An antibody Fv against the bacterial protein YhbY

The starting design is an antibody Fv that lies across helices and strands of YhbY, a bacterial RNA-binding protein involved in ribosome assembly. However plausible they appear, all structures and binding outcomes described here are computed predictions, not measurements.

Target sequence: MAMTALTGKQRRYLRGLGNELTPVVMIGRNGLSGTVLRTLADAFNNAELVKVKLQDGFDGVRYDVAEELAQNVSAQLVHVLGKTILLYRRHLEKPKIILP

Starting design: VH: QVQLVQSGAEVKKPGASVKVSCKGSGYTFTDYDMHWVRQAPGQRLEWIGEIDPNLDITYYNQKFKGRVTLTVDISASTAYMELSSLRSEDTAVYYCARDDDDESLNYYLDVWGQGTLVTVSS VL: DVVMTQSPLSLPVTPGEPASISCRSSQSLLLRSGKIMLNWYLQKPGQSPQLLIYGASNRFSGVPDRFSGSGSGTDFTLKISRVEAEDVGVYYCMQDYSEPDTFGQGTKVEIK

Binder residues carry the prefix H: for the heavy chain or L: for the light chain, and residues without a prefix belong to the target. Numbering is sequential along each chain.

The heavy chain presents acidic side chains to target arginines: H:D101 pairs with R11, H:D100 with R12, H:D33 and H:D52 with R15, and H:E50 with R62. Several heavy-chain residues gather around the hydrophobic L81, while H:L105 rests against R11 and L77. The light chain covers V61 to D64, with L:E99 pairing with R62, and L:K35 and L:R32 meeting the acidic E67 and E68.

Design 1 introduces H:Y107F + L:S33G + L:E99R into the starting design, and predicted binding is greatly weakened. Originally, H:Y107 lies against Y63, L:S33 hydrogen-bonds to E67, and L:E99 forms a salt bridge with R62. An arginine facing R62 could be repelled, but no reliable pose emerges to test that inference. The starting design remains the current lead.

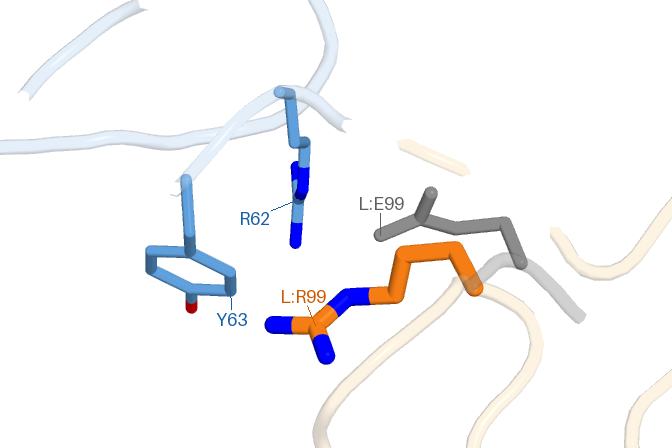
L:E99R beside target R62 and Y63, with the old side chain in gray, the new one in orange and target residues in blue. Dashes in these pictures mark polar contacts in a single prediction; only those that persist from model to model count as bonds in the text.

With H:D56G + L:M37R + L:E99T, design 2 seems more tightly bound in the model. L:R37 lies against Y63 as the methionine did, L:T99 gives up the R62 salt bridge, and H:56 makes no lasting contact before or after. The pose shifts: H:D33 trades its R15 salt bridge for a hydrogen bond to the G82 backbone, and H:D31 bonds to N19. These contacts do not clearly explain the gain. All three replacements are carried forward.

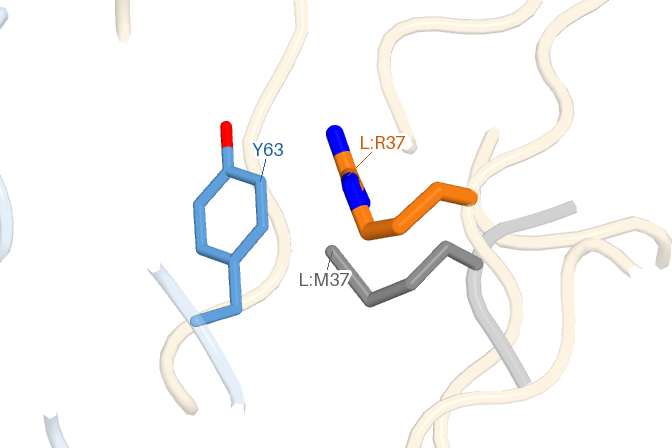
L:M37R beside target Y63.

In design 3, H:Y59K + L:R37Y is predicted to be strongly detrimental relative to the current lead. The H:Y59 ring, which covered R62, G82 and K83, gives way to a positive charge close to R62. The pose moves and H:E50 loses its salt bridge to that arginine. Since L:Y37 still meets Y63, repulsion and lost packing at H:59 seem the likelier cause.

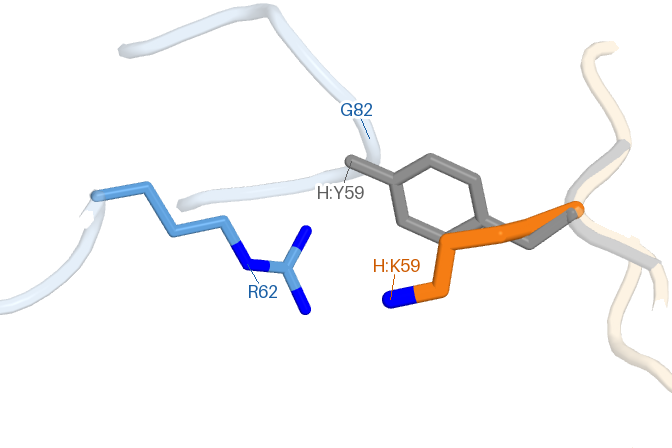
H:Y59K near target R62 and G82, with the old binder laid onto the new pose.

Judged by the prediction, H:D31T + H:E50Y + L:R32N in design 4 is a large loss for binding. H:T31 lacks the hydrogen bond to N19, H:Y50 touches G82 instead of pairing with R62, and L:N32 holds D64 but loses the E68 salt bridge. New heavy-chain bonds to R11 apparently cannot compensate for removing these complementary charges.

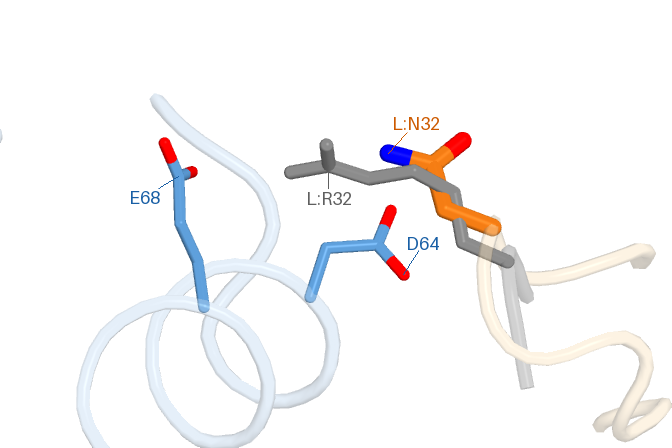
L:R32N beside target D64 and E68.

Examined in silico, design 5, H:N54T + H:L55F + L:D96I, looks like a major downgrade. H:T54 only grazes N19, which H:F55 now contacts in place of P23, and L:96 stays marginal to Y63. The shifted pose restores the pairing of H:D33 with R15 but loses hydrogen bonds to N19 and G82. This mixed exchange leaves the size of the loss unexplained.

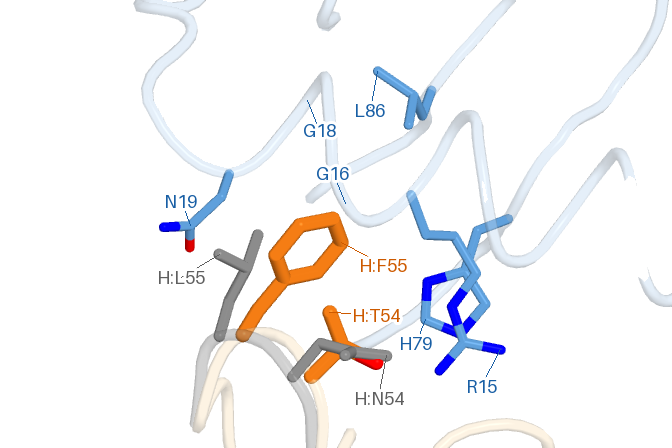
H:N54T + H:L55F near target R15, N19 and H79, with the old binder laid onto the new pose.

Computationally, design 6, carrying H:N54G + L:S33N, binds less favorably than the current lead. Glycine removes the side chain that rested on N19, while L:N33 gains a hydrogen bond to E67. A surface hydrogen bond competes with water and may be too weak to offset the packing lost in this pose.

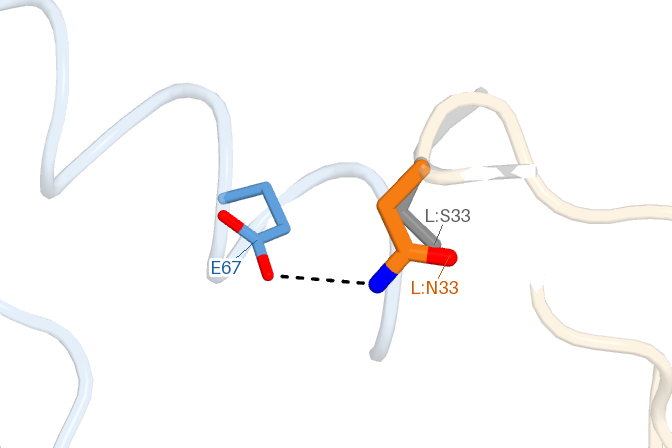
L:S33N beside target E67.

When H:D33F + H:L105R + L:D96T is introduced in design 7, predicted binding falls sharply. In the current lead, H:D33 touches L81 and bonds to the G82 backbone, H:L105 lies against R11 and L77, and L:D96 skims Y63. The new pose is too uncertain to interpret, although removing an acid and adding an arginine would plausibly suit this basic surface poorly.

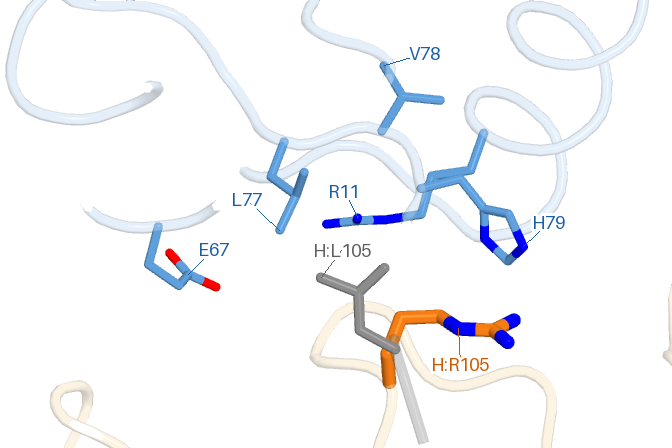
H:L105R near target R11, E67 and L77 to H79.

With H:I51R + H:D52S + L:T99L, the modelled complex of design 8 seems more tightly bound. L:L99 reaches R62 and G82, where threonine had no stable contact, and leucine may suit the aliphatic stem of the arginine. H:R51 stays off the target and H:S52 eases away from L81. The pose also shifts, returning H:D31 and H:Y32 to R12 and H:D33 to R15 while separating H:E50 from R62, so the credit cannot be assigned to one replacement. This design becomes the current lead.

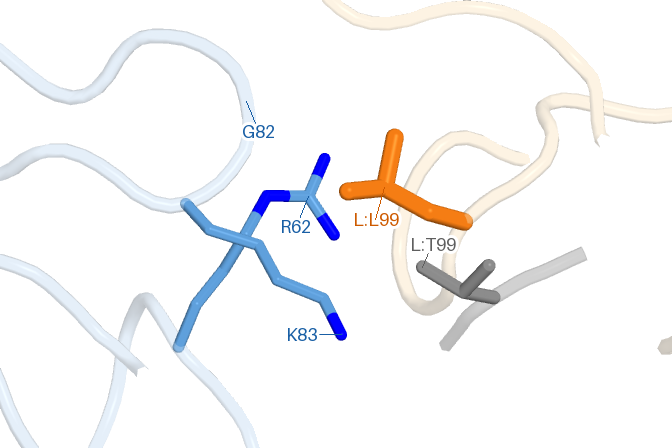
L:T99L beside target R62, G82 and K83.

In design 9, H:D33N + H:N54Q + L:L31R is expected to be highly detrimental to binding. The replacements neutralize the partner of R15, lengthen the side chain against N19, and put a charge where leucine met Y63. Any of these could hurt, and the model offers no dependable arrangement to distinguish them.

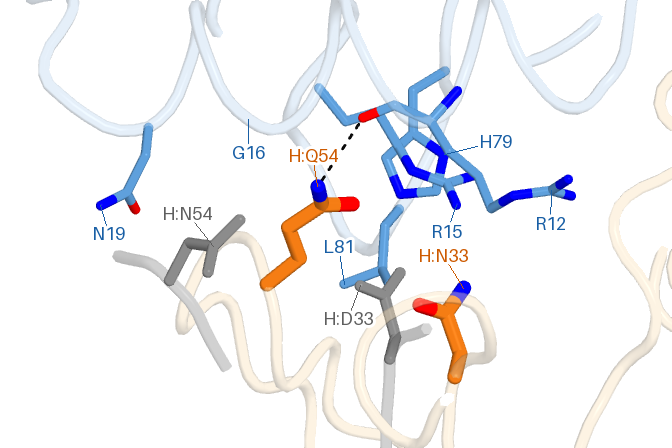
H:D33N + H:N54Q near target R15, N19, H79 and L81.

By the model's account, H:Y32W + H:D33T + H:E103D in design 10 is a heavy loss. H:T33 keeps L81 but forfeits the R15 salt bridge and H79 hydrogen bond, and H:W32 leaves R12. The shorter H:D103 loses G8 and R11, suggesting that charge alone is insufficient at that position.

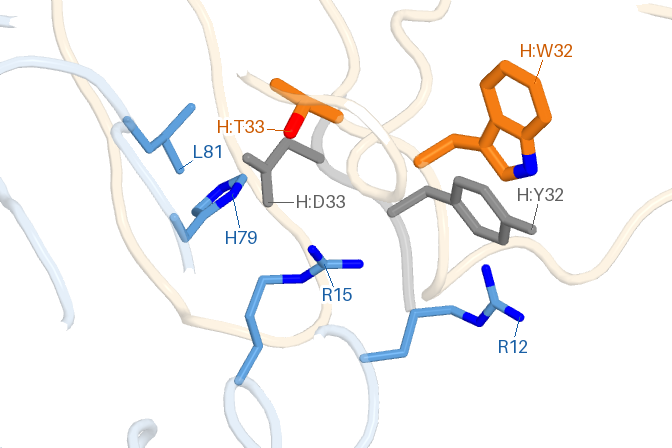
H:Y32W + H:D33T near target R12, R15, H79 and L81.

In silico, design 11, H:E103L + H:S104Y + L:L99Q, looks like a substantial downgrade. H:Y104 gains contact with A5 and R11, and L:Q99 hydrogen-bonds to R62. However, H:103 loses its backbone bond to R11, H:L105 leaves R11, and H:Y107 loses its Y63 packing and H79 hydrogen bond. Disturbance of CDR-H3 probably outweighs the additions.

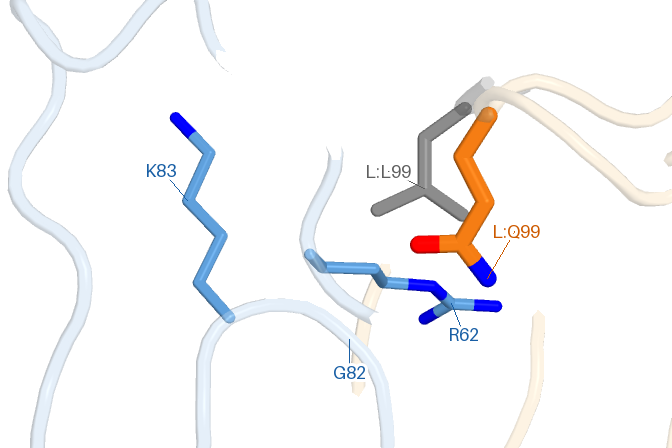
L:L99Q beside target R62, G82 and K83.

Design 12, carrying H:S52L + L:L99I, is computed to bind less favorably than the current lead. H:L52 settles against L81 and T84, and L:I99 keeps R62 while exchanging G82 for K83. The pose shifts, drawing H:D31 off R12 and R15 and H:Y32 off R12. The extra local packing may therefore come at the expense of CDR-H1.

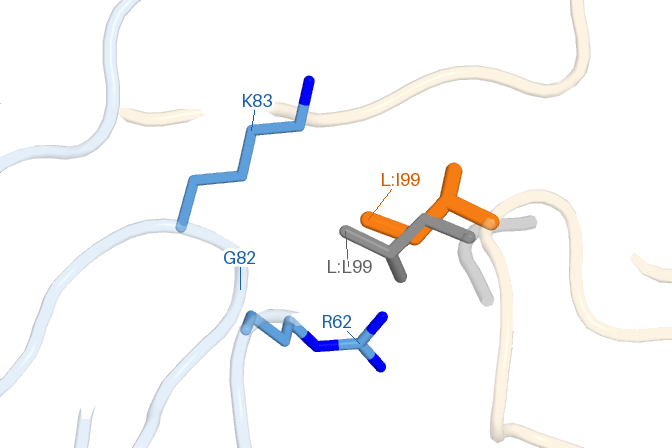
L:L99I beside target R62, G82 and K83.

When design 13 introduces H:N54D + H:S104D + L:R32G, predicted binding weakens. H:D54 trades contact with N19 for a salt bridge to R15, and H:104 remains peripheral to R11. L:G32 retains the backbone bond to D64 but loses the salt bridges to D64 and E68, which may be worth more than the new pairing.

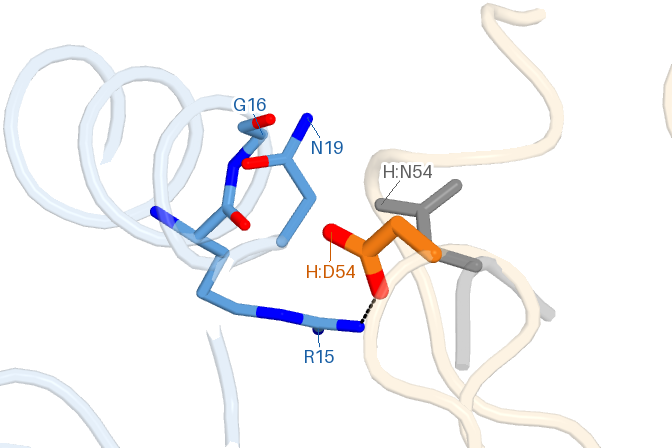
H:N54D beside target R15, G16 and N19.

With H:N54G + H:I57V, design 14 seems more tightly bound in the prediction. The backbones of H:G54 and H:P53 now hydrogen-bond to N19, H:L55 reaches K51, and H:S52 closes on L81, while H:V57 preserves contact with L81 and T84. Smaller side chains may let CDR-H2 sit closer. H:N54G also appeared in the unfavorable design 6, so its value probably depends on the pose and the accompanying replacements. Both changes enter the current lead.

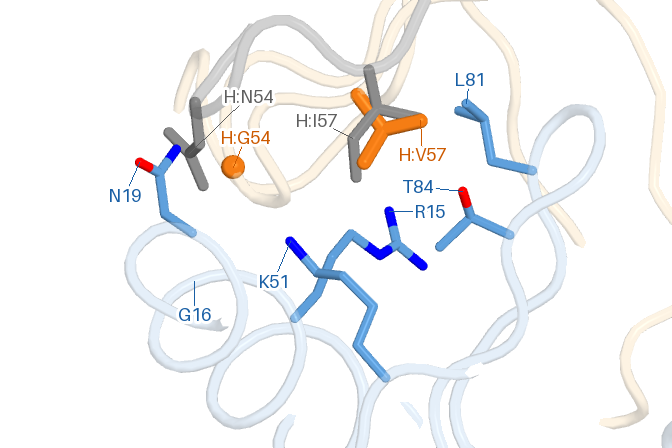
H:N54G + H:I57V near target N19, K51, L81 and T84.

In design 15, H:D33L + H:V57L + H:L105R is predicted to be very detrimental. H:L33 touches H79 and L81 but cannot make the polar bonds of aspartate. H:R105 abandons R11 and L77, perhaps repelled by the former. H:L57 keeps the partners of valine, which points suspicion toward the other replacements.

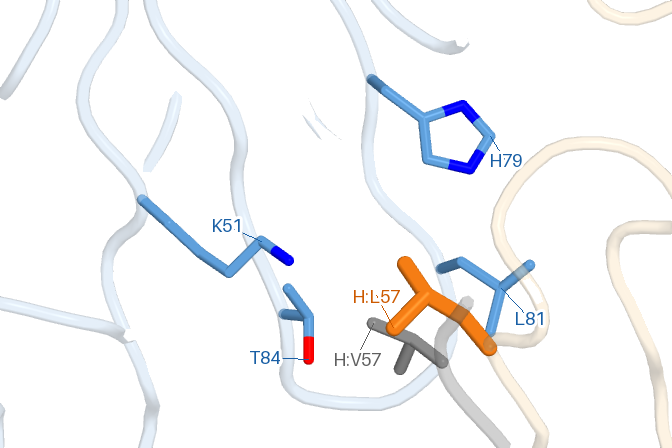
H:V57L near target K51, H79, L81 and T84.

As modelled, H:D31E + H:L55F + H:L105F in design 16 is a loss for binding. H:E31 and H:F105 keep the existing contacts, and H:F55 spreads onto R15, H79, L81 and T84. Yet H:S52 leaves L81 and H:P53 loses its bond to N19. The larger ring may unsettle the loop even as it touches more of the target.

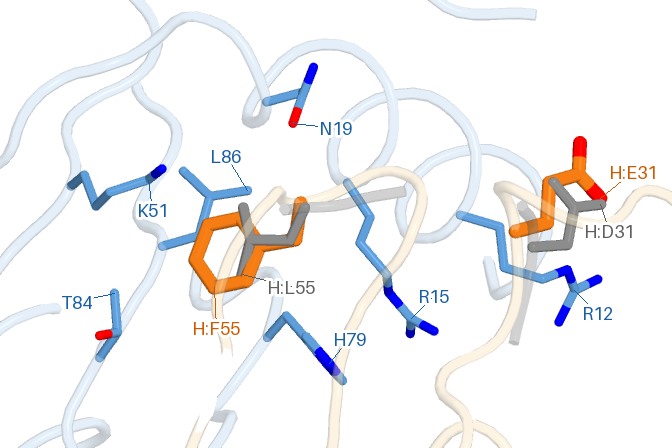
H:D31E + H:L55F near target R12, R15, N19, K51 and H79.

Assessed in silico, design 17, H:G56L + H:L105F + H:Y107D, looks like a severe downgrade. H:L56 still only brushes N19, and H:F105 extends to V78 and H79. H:D107 gains a salt bridge to R62 but loses the tyrosine's packing against Y63 and H79 and its hydrogen bonds to H79 and the V80 backbone. A charge pair seems a poor substitute for that combination of ring and hydroxyl.

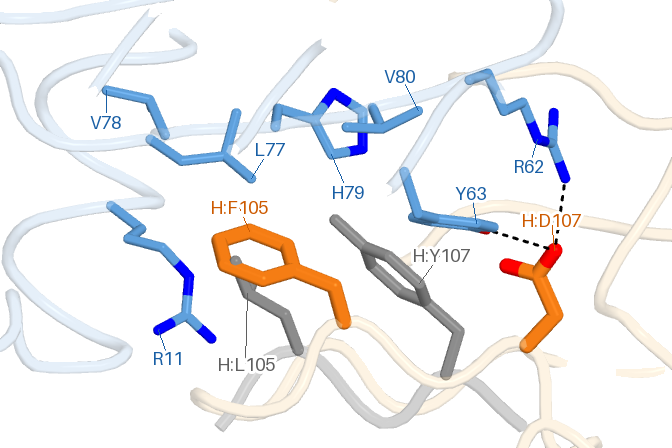
H:L105F + H:Y107D near target R11, R62, Y63 and L77 to V80.

The best design overall is design 14, which is predicted to bind far better than the start. It carries H:I51R + H:D52S + H:N54G + H:D56G + H:I57V + L:M37R + L:E99L.

Final design: VH: QVQLVQSGAEVKKPGASVKVSCKGSGYTFTDYDMHWVRQAPGQRLEWIGERSPGLGVTYYNQKFKGRVTLTVDISASTAYMELSSLRSEDTAVYYCARDDDDESLNYYLDVWGQGTLVTVSS VL: DVVMTQSPLSLPVTPGEPASISCRSSQSLLLRSGKIRLNWYLQKPGQSPQLLIYGASNRFSGVPDRFSGSGSGTDFTLKISRVEAEDVGVYYCMQDYSLPDTFGQGTKVEIK

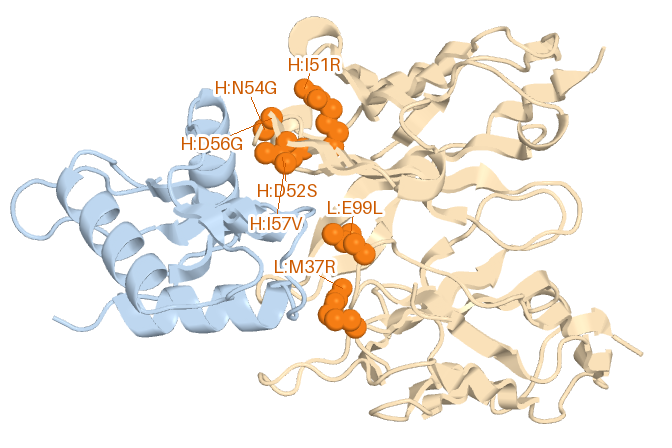
The whole final complex, with the target in pale blue, the binder in pale orange and side chains that differ from the start as orange spheres.

Because every design combines replacements, the preferences of individual positions are inferences. The predictions favor acidic residues facing the target's basic helix: aspartate at H:33 for R15 and H79, aspartate at H:101 for R11, and glutamate at H:103 near G8. The acidic patch at D64 and E68 favors arginine at L:32. Between these regions, the interface rests on tyrosine at H:107 for Y63, H79 and V80, tyrosine at H:59 for G82 and K83, leucine at H:105 for R11 and L77, and leucine at L:99 for R62 and G82. In the final pose, CDR-H2 is best kept compact, with serine at H:52, glycine at H:54, leucine at H:55 and valine at H:57, so that its backbone can reach N19.

The predictions disfavor positive charges close to R11 or R62, removal of H:D33, H:Y107 or L:R32, and added bulk in CDR-H2. A new salt bridge or a broader contact seems to offer little when it displaces the packing and hydrogen bonds already in place.